# Redesigning a minibinder for an SH3 domain-containing protein from *Pectobacterium*

The target is an SH3 domain-containing protein from *Pectobacterium*.

Target sequence: MSKIFYFLFFVFSLFSEEVFAACGEINSSAEVEQDLFKTSDSGYIVIERTYLYSAPNENCKLKNTFLIGGDKIDVYAKYAGFFSMMYLKKNGEPVMGWVHSSSVRPIGVGIGPDK

Starting binder sequence: MTINVDVDTDKYKSIDFVMRPNPDKLNKPVFKAYISIFYEGEEYPTAFIANQKSKEPVVHEYKLPKGKRVLQIKISSDDMELVSLTFVQ

Structure prediction before any mutation:
């Protein structure tokens, strides 16, 4: 076996490990490492239009799924600069995902359907 | 699990949900329950998630709105059970 063959195999293996983490695996790691919010502190409001993510990673952005300024959410956990959240649509349908923590601010109360 | 009630939210500040993981399912990093609260005259419930890492009972406080009437509370979880539910003055 040539020295060139061993060198190329070694380099190729290093790059492969960094590229192939799936969003599902990222989300599983976040469940172990995330900091949980108390339900009494869970109410947040969206500052401006922001996308939802399937995992707390920039590569896991959901297509065509976003919140707009003034939307109210419940935040359940934080990890890697993201908040895990639930948005309750006016029709009662829950939408789950992660948002950038910088895209939202606390409001001091939980959420529910409009009065 | 479904709990039928008739509670005036002007009489109570909050609900304390004491939750614990099922003994058979302790090999998880986090435990979750979906909790729905149904108010009189409203088509859709208010919903939230109670989650915890602790294998011991944890109190999850839910602050009640004013001027409503709670008729039903549903608790759904694959890995936790309700220990107690208390309307707190």
């Amino acid at each position: 076996m040539s020295k060139i063959f061993y060198f190329l195999f070694f380099v190729f293996s290093l790059f492969s490990e960094e590229v192939f983490a799936a969003c599902g695996e990222i989300n599983s790691s976040a469940e172990v490492e995330q900091d949980l919010f108390k339900t009494s502190d869970s109410g947040y409001i969206v500052i401006e239009r922001t996308y939802l993510y399937s995992a707390p990673n920039e590569n896991c952005k959901l297509k065509n799924t976003f919140l707009i300024g003034g939307d109210k959410i419940d935040v359940y956990a934080k990890y890697a600069g993201f908040f895990s959240m639930m948005y309750l649509k006016k029709n009662g349908e829950p939408v789950m995902g992660w948002v950038h923590s910088s895209s939202v601010r606390p409001i001091g109360v939980g959420i529910g359907p409009d009065k | 699990m479904t709990i039928n009630v008739d509670v005036d939210t002007d009489k109570y500040k909050s609900i304390d949900f004491v939750m614990r993981p099922n003994p058979d399912k302790l090999n998880k990093p986090v435990f979750k329950a979906y909790i729905s609260i149904f108010y009189e005259g409203e088509e859709y419930p208010t919903a939230f998630i109670a989650n915890q890492k602790s294998k011991e009972p944890v109190v999850h406080e839910y602050k009640l709105p004013k001027g409503k009437r709670v008729l039903q509370i549903k608790i759904s979880s694959d890995d936790m059970e309700l220990v107690s539910l208390t309307f707190v003055q």

Every structure and every binding outcome described here was computed; none was measured in a laboratory.

## Trial 1: K32R/F48Y

This trial changed two strand residues of the binder: Lys32 became arginine and Phe48 became tyrosine. Predicted binding was worse, so the starting design stayed the working design.

In that design, Lys32 formed a salt bridge with the target's Glu31, and Phe48 lay against the target's Thr39. The model could not place the double variant reliably, so its new contacts cannot be read. Arginine keeps the positive charge of lysine, while tyrosine adds a polar hydroxyl to the phenylalanine ring. That hydroxyl may suit the site poorly, but the pair does not show which swap did the harm.

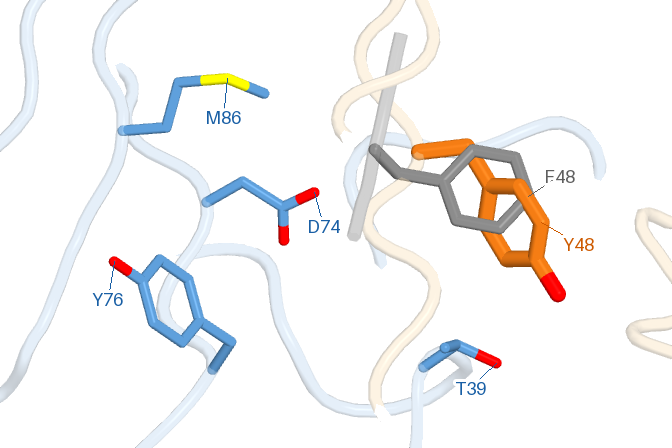
Close-up of F48Y, with the old side chain in gray, the new one in orange and target residues Thr39, Asp74, Tyr76 and Met86 in blue. Here and below, any dashes link polar atoms that lie close in one sampled model; the text counts only contacts that most of the models share.

## Trial 2: P45G/N51L

Next, Pro45, in a binder loop, became glycine, and Asn51, on a strand, became leucine. The predicted result was again worse, and the working design did not change.

Before the swaps, Pro45 made only slight contact with the target's Leu88 and Pro113, while Asn51 rested against the target's Leu36. Afterwards the model gave no dependable placement for either new residue. Glycine is much more flexible than proline, so a looser loop may have contributed. Leucine beside the target's Leu36 sounds compatible on paper, and the contacts do not explain why the pair fell short.

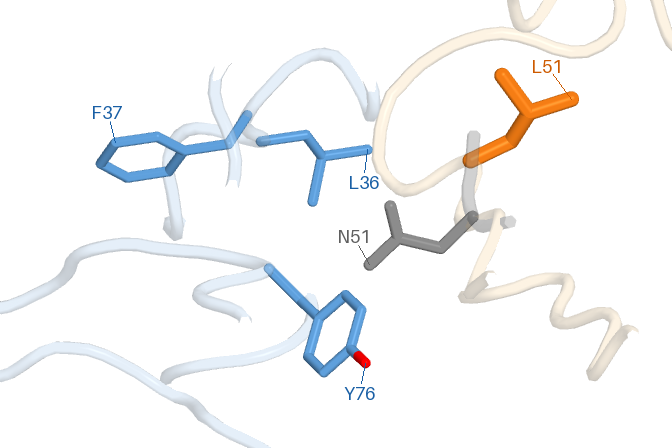
Close-up of N51L, laid onto the earlier design's pose, with target residues Leu36, Phe37 and Tyr76.

## Trial 3: Y34V/Y44R

Two binder tyrosines were replaced here: Tyr34, on a strand, by valine, and Tyr44, in a loop, by arginine. Predicted binding was far better, and the double variant became the working design.

Tyr34 had only grazed the target's Met86 and Pro94; Val34 sat firmly against Met86. Tyr44 had rested on the target's Asn91 and Gly92, whereas the Arg44 side chain hydrogen-bonded to the backbone of Leu88 and lay along Lys90. Elsewhere, binder Lys32 gained contact with the target's Tyr76, Pro45 with Leu88, and the backbone of Ile49 a hydrogen bond to Asp74. Arginine's long, polar side chain probably helped it reach the target's backbone, though the gain belongs to the pair.

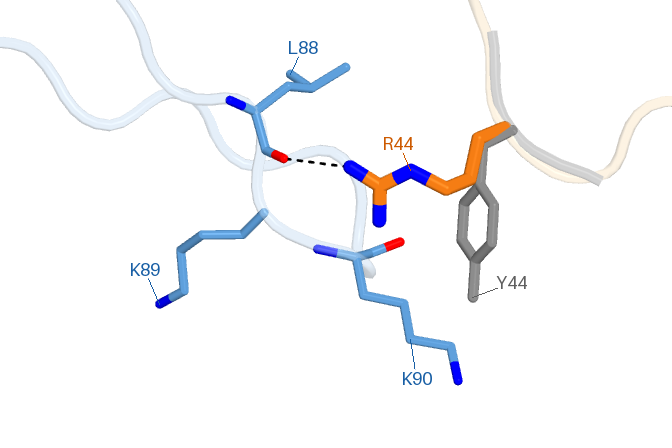
Close-up of Y44R, with the old binder laid onto the new pose and target residues Leu88, Lys89 and Lys90.

## Trial 4: V30Y/N51P

Val30, in a binder loop, became tyrosine, and Asn51, on a strand, became proline. This pair was predicted to bind better, and it was carried forward into the working design.

Val30 had touched only the target's Glu31; Tyr30 covered both Glu31 and Leu36. Asn51 had contacted the target's Leu36 and Tyr76 and hydrogen-bonded to the backbone of Tyr76. Pro51 gave up that hydrogen bond but kept both contacts. Binder Lys32 also lost its salt bridge with Glu31, and Lys63 its contact with Ser40. The larger tyrosine surface may have outweighed these losses, but the two swaps were never tested apart.

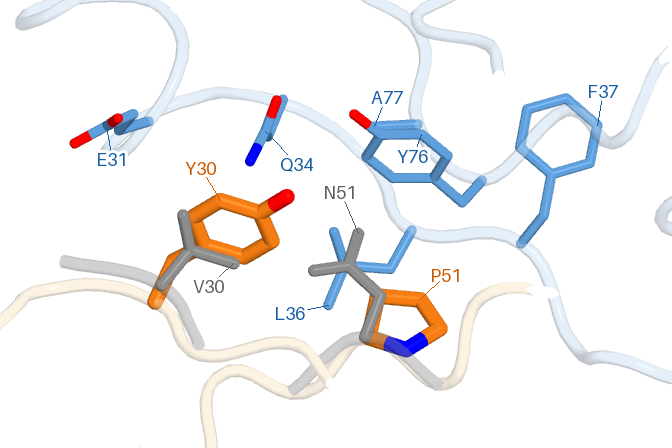
Close-up of N51P and V30Y, with target residues Glu31, Gln34, Leu36, Phe37, Tyr76 and Ala77.

## Trial 5: I49E

A single swap turned Ile49, on a central binder strand, into glutamate. Predicted binding was far worse, and the working design was kept.

Ile49 had been nestled among the target's Tyr76, Met86 and Met96, while its backbone hydrogen-bonded to Asp74. With glutamate there, the model found no trustworthy arrangement. The likely reason is charge: glutamate brings a negative group into a largely greasy pocket, close to the target's own acidic Asp74. Because nothing else changed, the loss can be assigned to this position.

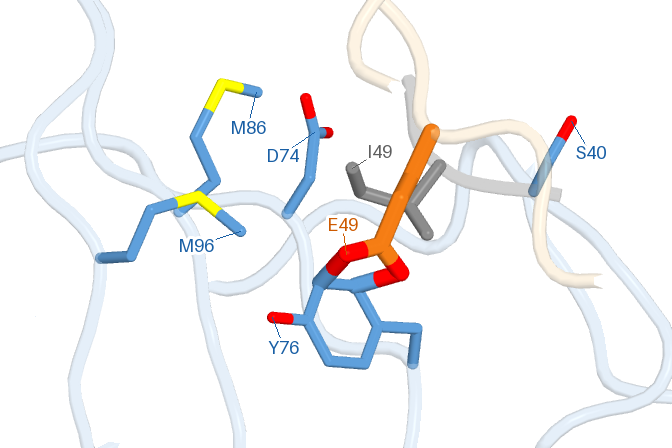
Close-up of I49E, with target residues Ser40, Asp74, Tyr76, Met86 and Met96.

## Trial 6: I49Y/L64S

Ile49 was changed again, this time to tyrosine, together with Leu64, a loop residue, to serine. The computed outcome was far worse, leaving the working design as it was.

The starting contacts at position 49 were those of the previous trial: the target's Tyr76, Met86 and Met96, plus the backbone hydrogen bond to Asp74. Leu64 had no lasting contact with the target. The variant's pose was too uncertain to interpret. Tyrosine is much bulkier than isoleucine and may not fit the same space; that makes position 49 the likelier source of trouble, although the pair cannot prove it.

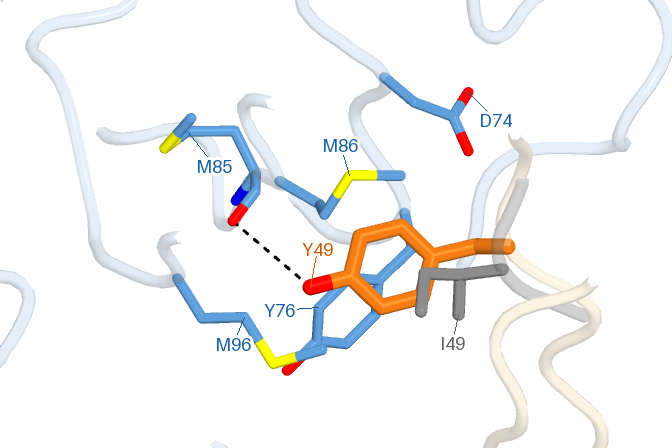
Close-up of I49Y, with target residues Asp74, Tyr76, Met85, Met86 and Met96.

## Trial 7: F48V

Phe48, on the same binder strand, became valine, with no other change. Predicted binding was far worse, so phenylalanine remained in the working design.

Phe48 had lain against the target's Thr39. Valine is also hydrophobic, but it is smaller and has no aromatic ring, and the model could not settle on a pose for it. The size of the drop suggests that greasiness alone is not enough here and that the bulk of the ring matters. One listed contact with Thr39 seems too little to account for such a large effect.

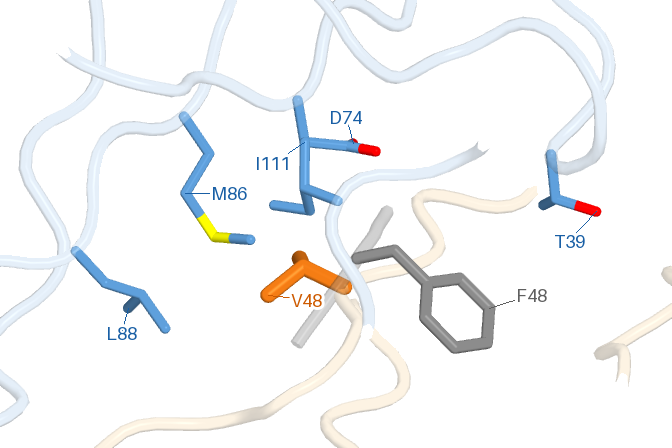
Close-up of F48V, laid onto the earlier design's pose, with target residues Thr39, Asp74, Met86, Leu88 and Ile111.

## Trial 8: I49V

Position 49 came up once more, now as a lone swap from isoleucine to valine. It was predicted to bind better, and Val49 joined the working design.

Val49 kept the backbone hydrogen bond to the target's Asp74 and stayed against Tyr76 and Met86, but it no longer reached Met96. Binder Tyr30 also lost its contact with the target's Leu36. Valine is one carbon shorter than isoleucine, so a less crowded fit is possible. The contact list, which only got shorter, does not itself explain the gain.

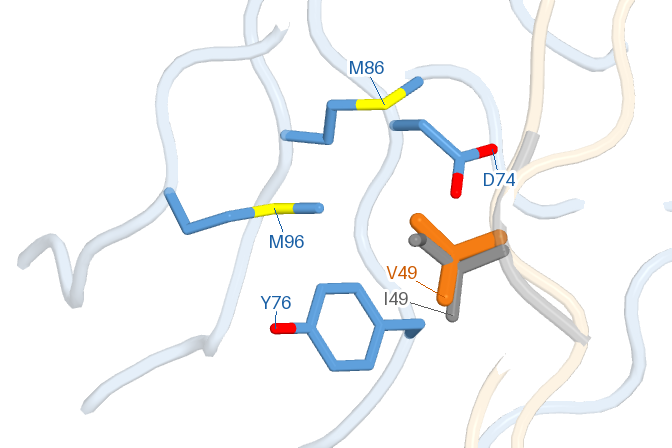
Close-up of I49V, with target residues Asp74, Tyr76, Met86 and Met96.

## Trial 9: Y30L/R44K

Two binder loop residues changed together: Tyr30 to leucine and Arg44 to lysine. The modelled binding was worse, and neither swap was kept.

Leu30 still touched the target's Glu31, as Tyr30 had. The larger shift was at position 44. Arg44 had hydrogen-bonded to the backbone of the target's Leu88 and Lys89; Lys44 instead bonded to the backbone of Pro113 and leaned on that residue. Binder Ala47 lost its contact with Leu88. Lysine matches arginine's charge but has fewer groups for hydrogen bonding, which may be why it did not hold the same place.

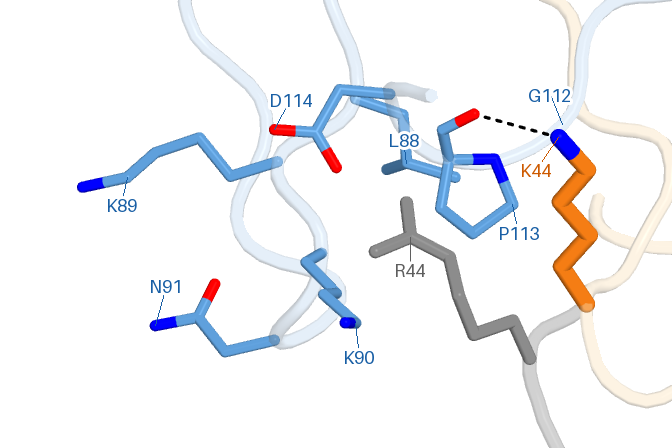
Close-up of R44K, with target residues Leu88, Lys89, Lys90, Asn91, Gly112, Pro113 and Asp114.

## Trial 10: F48H/Q52H

Two strand residues of the binder, Phe48 and Gln52, both became histidine. Predicted binding was far worse, and the working design stood.

This time the new contacts could be read. Phe48 had touched the target's Thr39; His48 hydrogen-bonded to Asp74 and lay against Ile111 instead. Gln52 had brushed Leu36, and His52 made no lasting contact. Binder Pro29 also lost Glu31, and Lys53 lost its packing against Gln34. Histidine is aromatic but more polar than phenylalanine, so an aromatic ring by itself may not satisfy position 48. The second swap leaves that open.

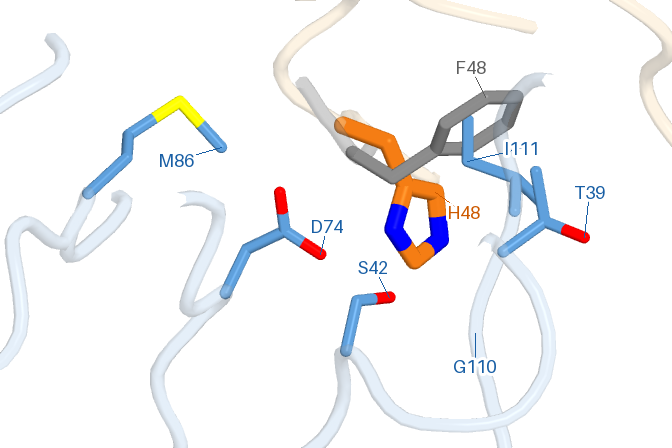
Close-up of F48H, with target residues Thr39, Ser42, Asp74, Met86, Gly110 and Ile111.

## Trial 11: P29D

Pro29, in a binder loop at the edge of the interface, became aspartate. The prediction was about the same, and the working design kept its proline.

Pro29 had rested on the target's Glu31 and Val32, while Asp29 had only faint contact with Val32. Tyr30 next door gained contact with the target's Gln34, and binder Thr46 lost Gly112. An acidic side chain close to the target's acidic Glu31 might be expected to cost something, yet no clear penalty appeared. The position may simply contribute little.

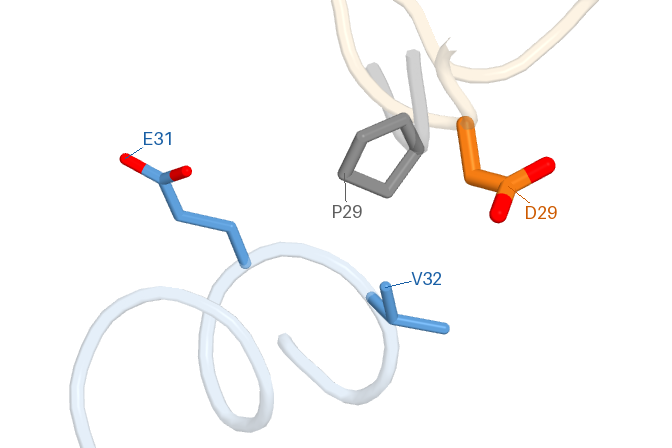
Close-up of P29D, with target residues Glu31 and Val32.

## Trial 12: Y30H/L64F

Tyr30 became histidine and Leu64 became phenylalanine, both in binder loops. The computed result was far worse, so the working design was unchanged.

The contacts give little warning of this. His30 still lay against the target's Glu31, just as Tyr30 had, and position 64 had no lasting contact before or after. Histidine is smaller and more polar than tyrosine, which may weaken its hold, but the listed contacts do not account for so large a drop, and the two swaps cannot be separated.

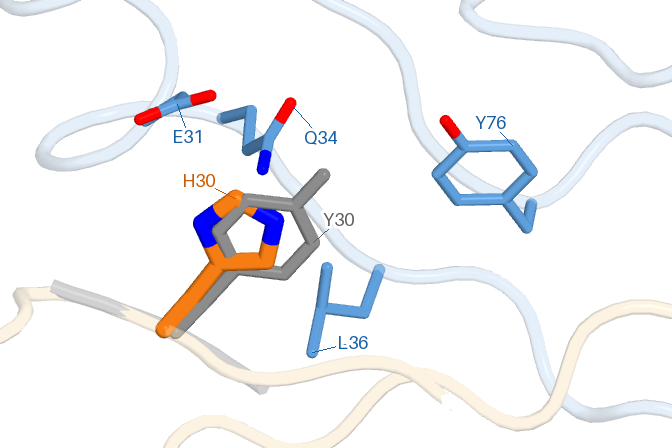
Close-up of Y30H, with target residues Glu31, Gln34, Leu36 and Tyr76.

## Trial 13: V34I/A47R

On the binder's strands, Val34 became isoleucine and Ala47 became arginine. Predicted binding was worse, and both original residues stayed.

Oddly, the interface gained contacts. Ile34 kept the target's Met86 and added Pro94. Arg47 kept Leu88, its side chain hydrogen-bonded to the backbone of Gly92, and its own backbone paired with that of Ile111. Lys32 picked up Met96. Against this, binder Arg44 lost its hydrogen bond to the backbone of Leu88. A bulky arginine at position 47 may have disturbed its neighbor, a reminder that more contacts need not mean a better prediction.

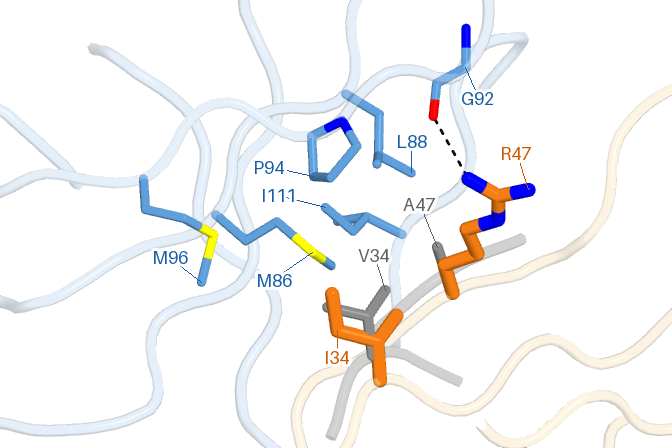
Close-up of A47R and V34I, with target residues Met86, Leu88, Gly92, Pro94, Met96 and Ile111.

## Trial 14: P29I

Pro29 was swapped alone again, this time for isoleucine. The outcome was about the same, and proline remained in the working design.

Ile29 kept both of proline's contacts, the target's Glu31 and Val32, and neighboring Tyr30 again gained Gln34. With proline, aspartate and isoleucine all predicted to perform alike, this edge position appears tolerant of changes in shape, polarity and charge.

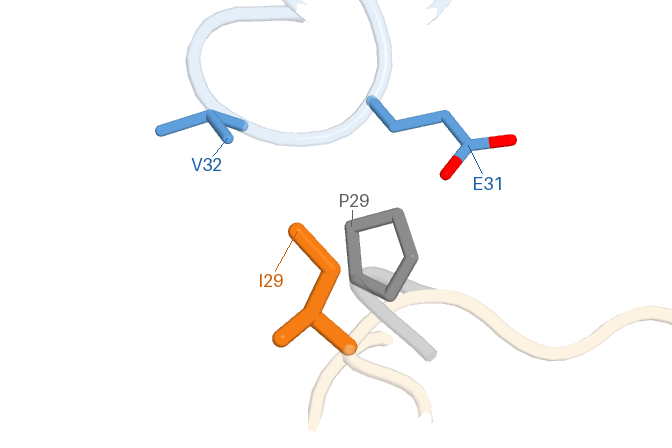
Close-up of P29I, with target residues Glu31 and Val32.

## Trial 15: R44Y/A47N

Arg44, in its loop, became tyrosine, and Ala47, on the adjoining strand, became asparagine. Predicted binding was far worse, and the working design held.

Arg44 had been hydrogen-bonding to the backbone of the target's Leu88 and Lys89, and Ala47 had been touching Leu88. No reliable pose emerged for the variant. Tyrosine lacks arginine's charge and much of its hydrogen-bonding capacity, while asparagine puts a polar group where a small nonpolar one had met a leucine. Either could plausibly hurt, and the trial does not divide the blame.

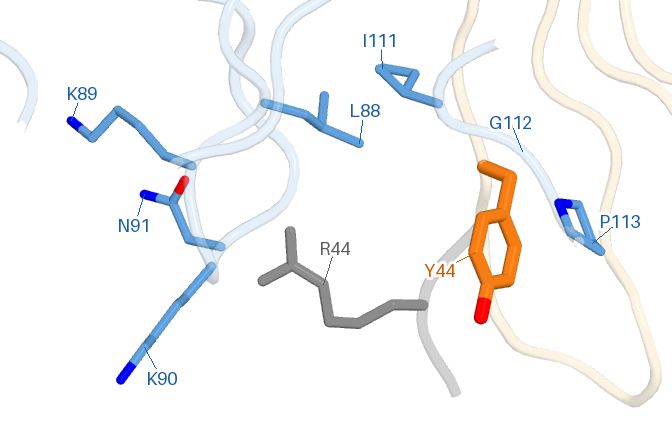
Close-up of R44Y, laid onto the earlier design's pose, with target residues Leu88, Lys89, Lys90, Asn91, Ile111, Gly112 and Pro113.

## Trial 16: Y30S/R44Q

The same two loop positions as in trial 9 changed again, Tyr30 to serine and Arg44 to glutamine. The pair was predicted to be worse, and the working design was retained.

Both new residues found polar partners. Ser30 hydrogen-bonded to the backbone of the target's Glu31 and to Gln34; Gln44 hydrogen-bonded to the backbone of Lys90 and rested on that residue. What disappeared was tyrosine's broad aromatic surface and arginine's charge and reach. The new hydrogen bonds apparently did not make up for that.

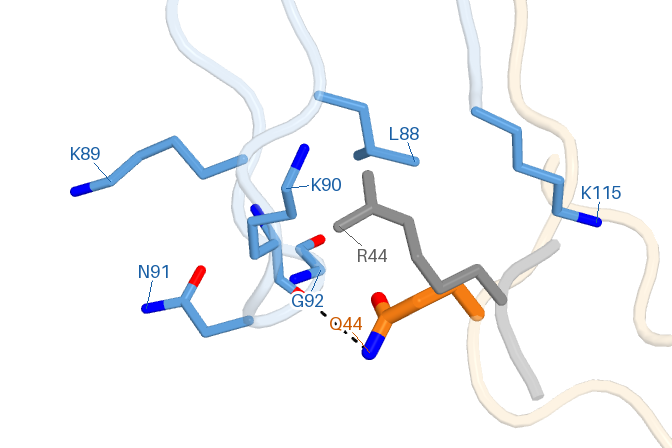
Close-up of R44Q, with target residues Leu88, Lys89, Lys90, Asn91, Gly92 and Lys115.

## Trial 17: P65I

Pro65, in a binder loop, became isoleucine. Predicted binding was about the same, and the working design kept proline.

Pro65 had sat against the target's Pro113; Ile65 lost that contact and only skimmed Gly112. Since the loss made no clear difference, the Pro65 contact probably adds little to the prediction.

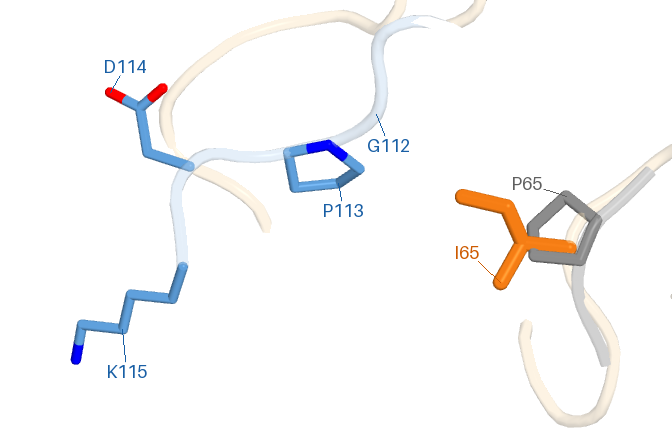
Close-up of P65I, with target residues Gly112, Pro113, Asp114 and Lys115.

## Trial 18: K63L

Lys63, near the end of a binder strand, became leucine. The result was about the same, and lysine stayed.

Lys63 had only a glancing contact with the target's Lys115, and Leu63 had none that lasted. Binder Thr46 also lost Gly112. Two lysines offer each other no charge attraction, so it is unsurprising that little changed when one was removed.

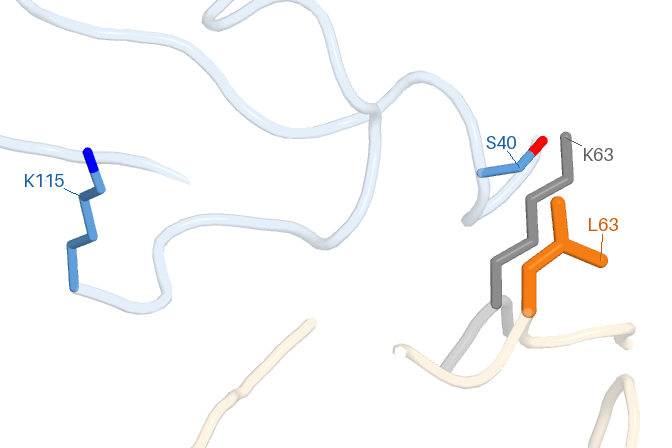
Close-up of K63L, with target residues Ser40 and Lys115.

## The final design

The best design overall was the one set in trial 8. It carries V30Y, Y34V, Y44R, I49V and N51P, and its predicted binding is far better than that of the start.

Final binder sequence: MTINVDVDTDKYKSIDFVMRPNPDKLNKPYFKAVISIFYEGEERPTAFVAPQKSKEPVVHEYKLPKGKRVLQIKISSDDMELVSLTFVQ

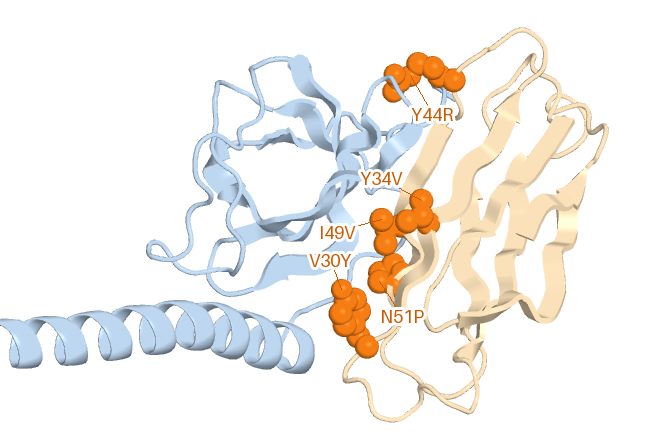
The whole final complex, with the target in pale blue, the binder in pale orange and the side chains that differ from the start as orange spheres.

## What this target wants from a binder

The predictions favor a compact, hydrophobic center. At position 49, valine did best beside the target's Tyr76 and Met86, with its backbone hydrogen-bonded to Asp74. Isoleucine was workable, glutamate alone was strongly unfavorable, and tyrosine failed in a pair. Position 48 favors phenylalanine: valine alone was far worse, and tyrosine and histidine also lost ground, though each came with another swap.

Around that center, position 44 favors arginine, whose side chain can hydrogen-bond to the backbone of the target's Leu88 and Lys89. Lysine, glutamine and tyrosine all did worse there, always in pairs. Position 30 favors tyrosine against Glu31; leucine, histidine and serine were weaker, again only in pairs. Valine at 34, against Met86, and proline at 51, against Leu36 and Tyr76, belong to winning pairs, so their separate value is unproven. A small alanine at 47 looks sensible beside Leu88, since arginine and asparagine both appeared in losing pairs.

Lys53, never varied, reaches the backbone of the target's Val32 and Gln34 and seems worth keeping. Positions 29, 63 and 65 tolerated the swaps tried, so they offer room for other needs. Above all, the predictions advise against putting charge at position 49 or trimming the ring at 48, and against judging a design by its number of contacts alone.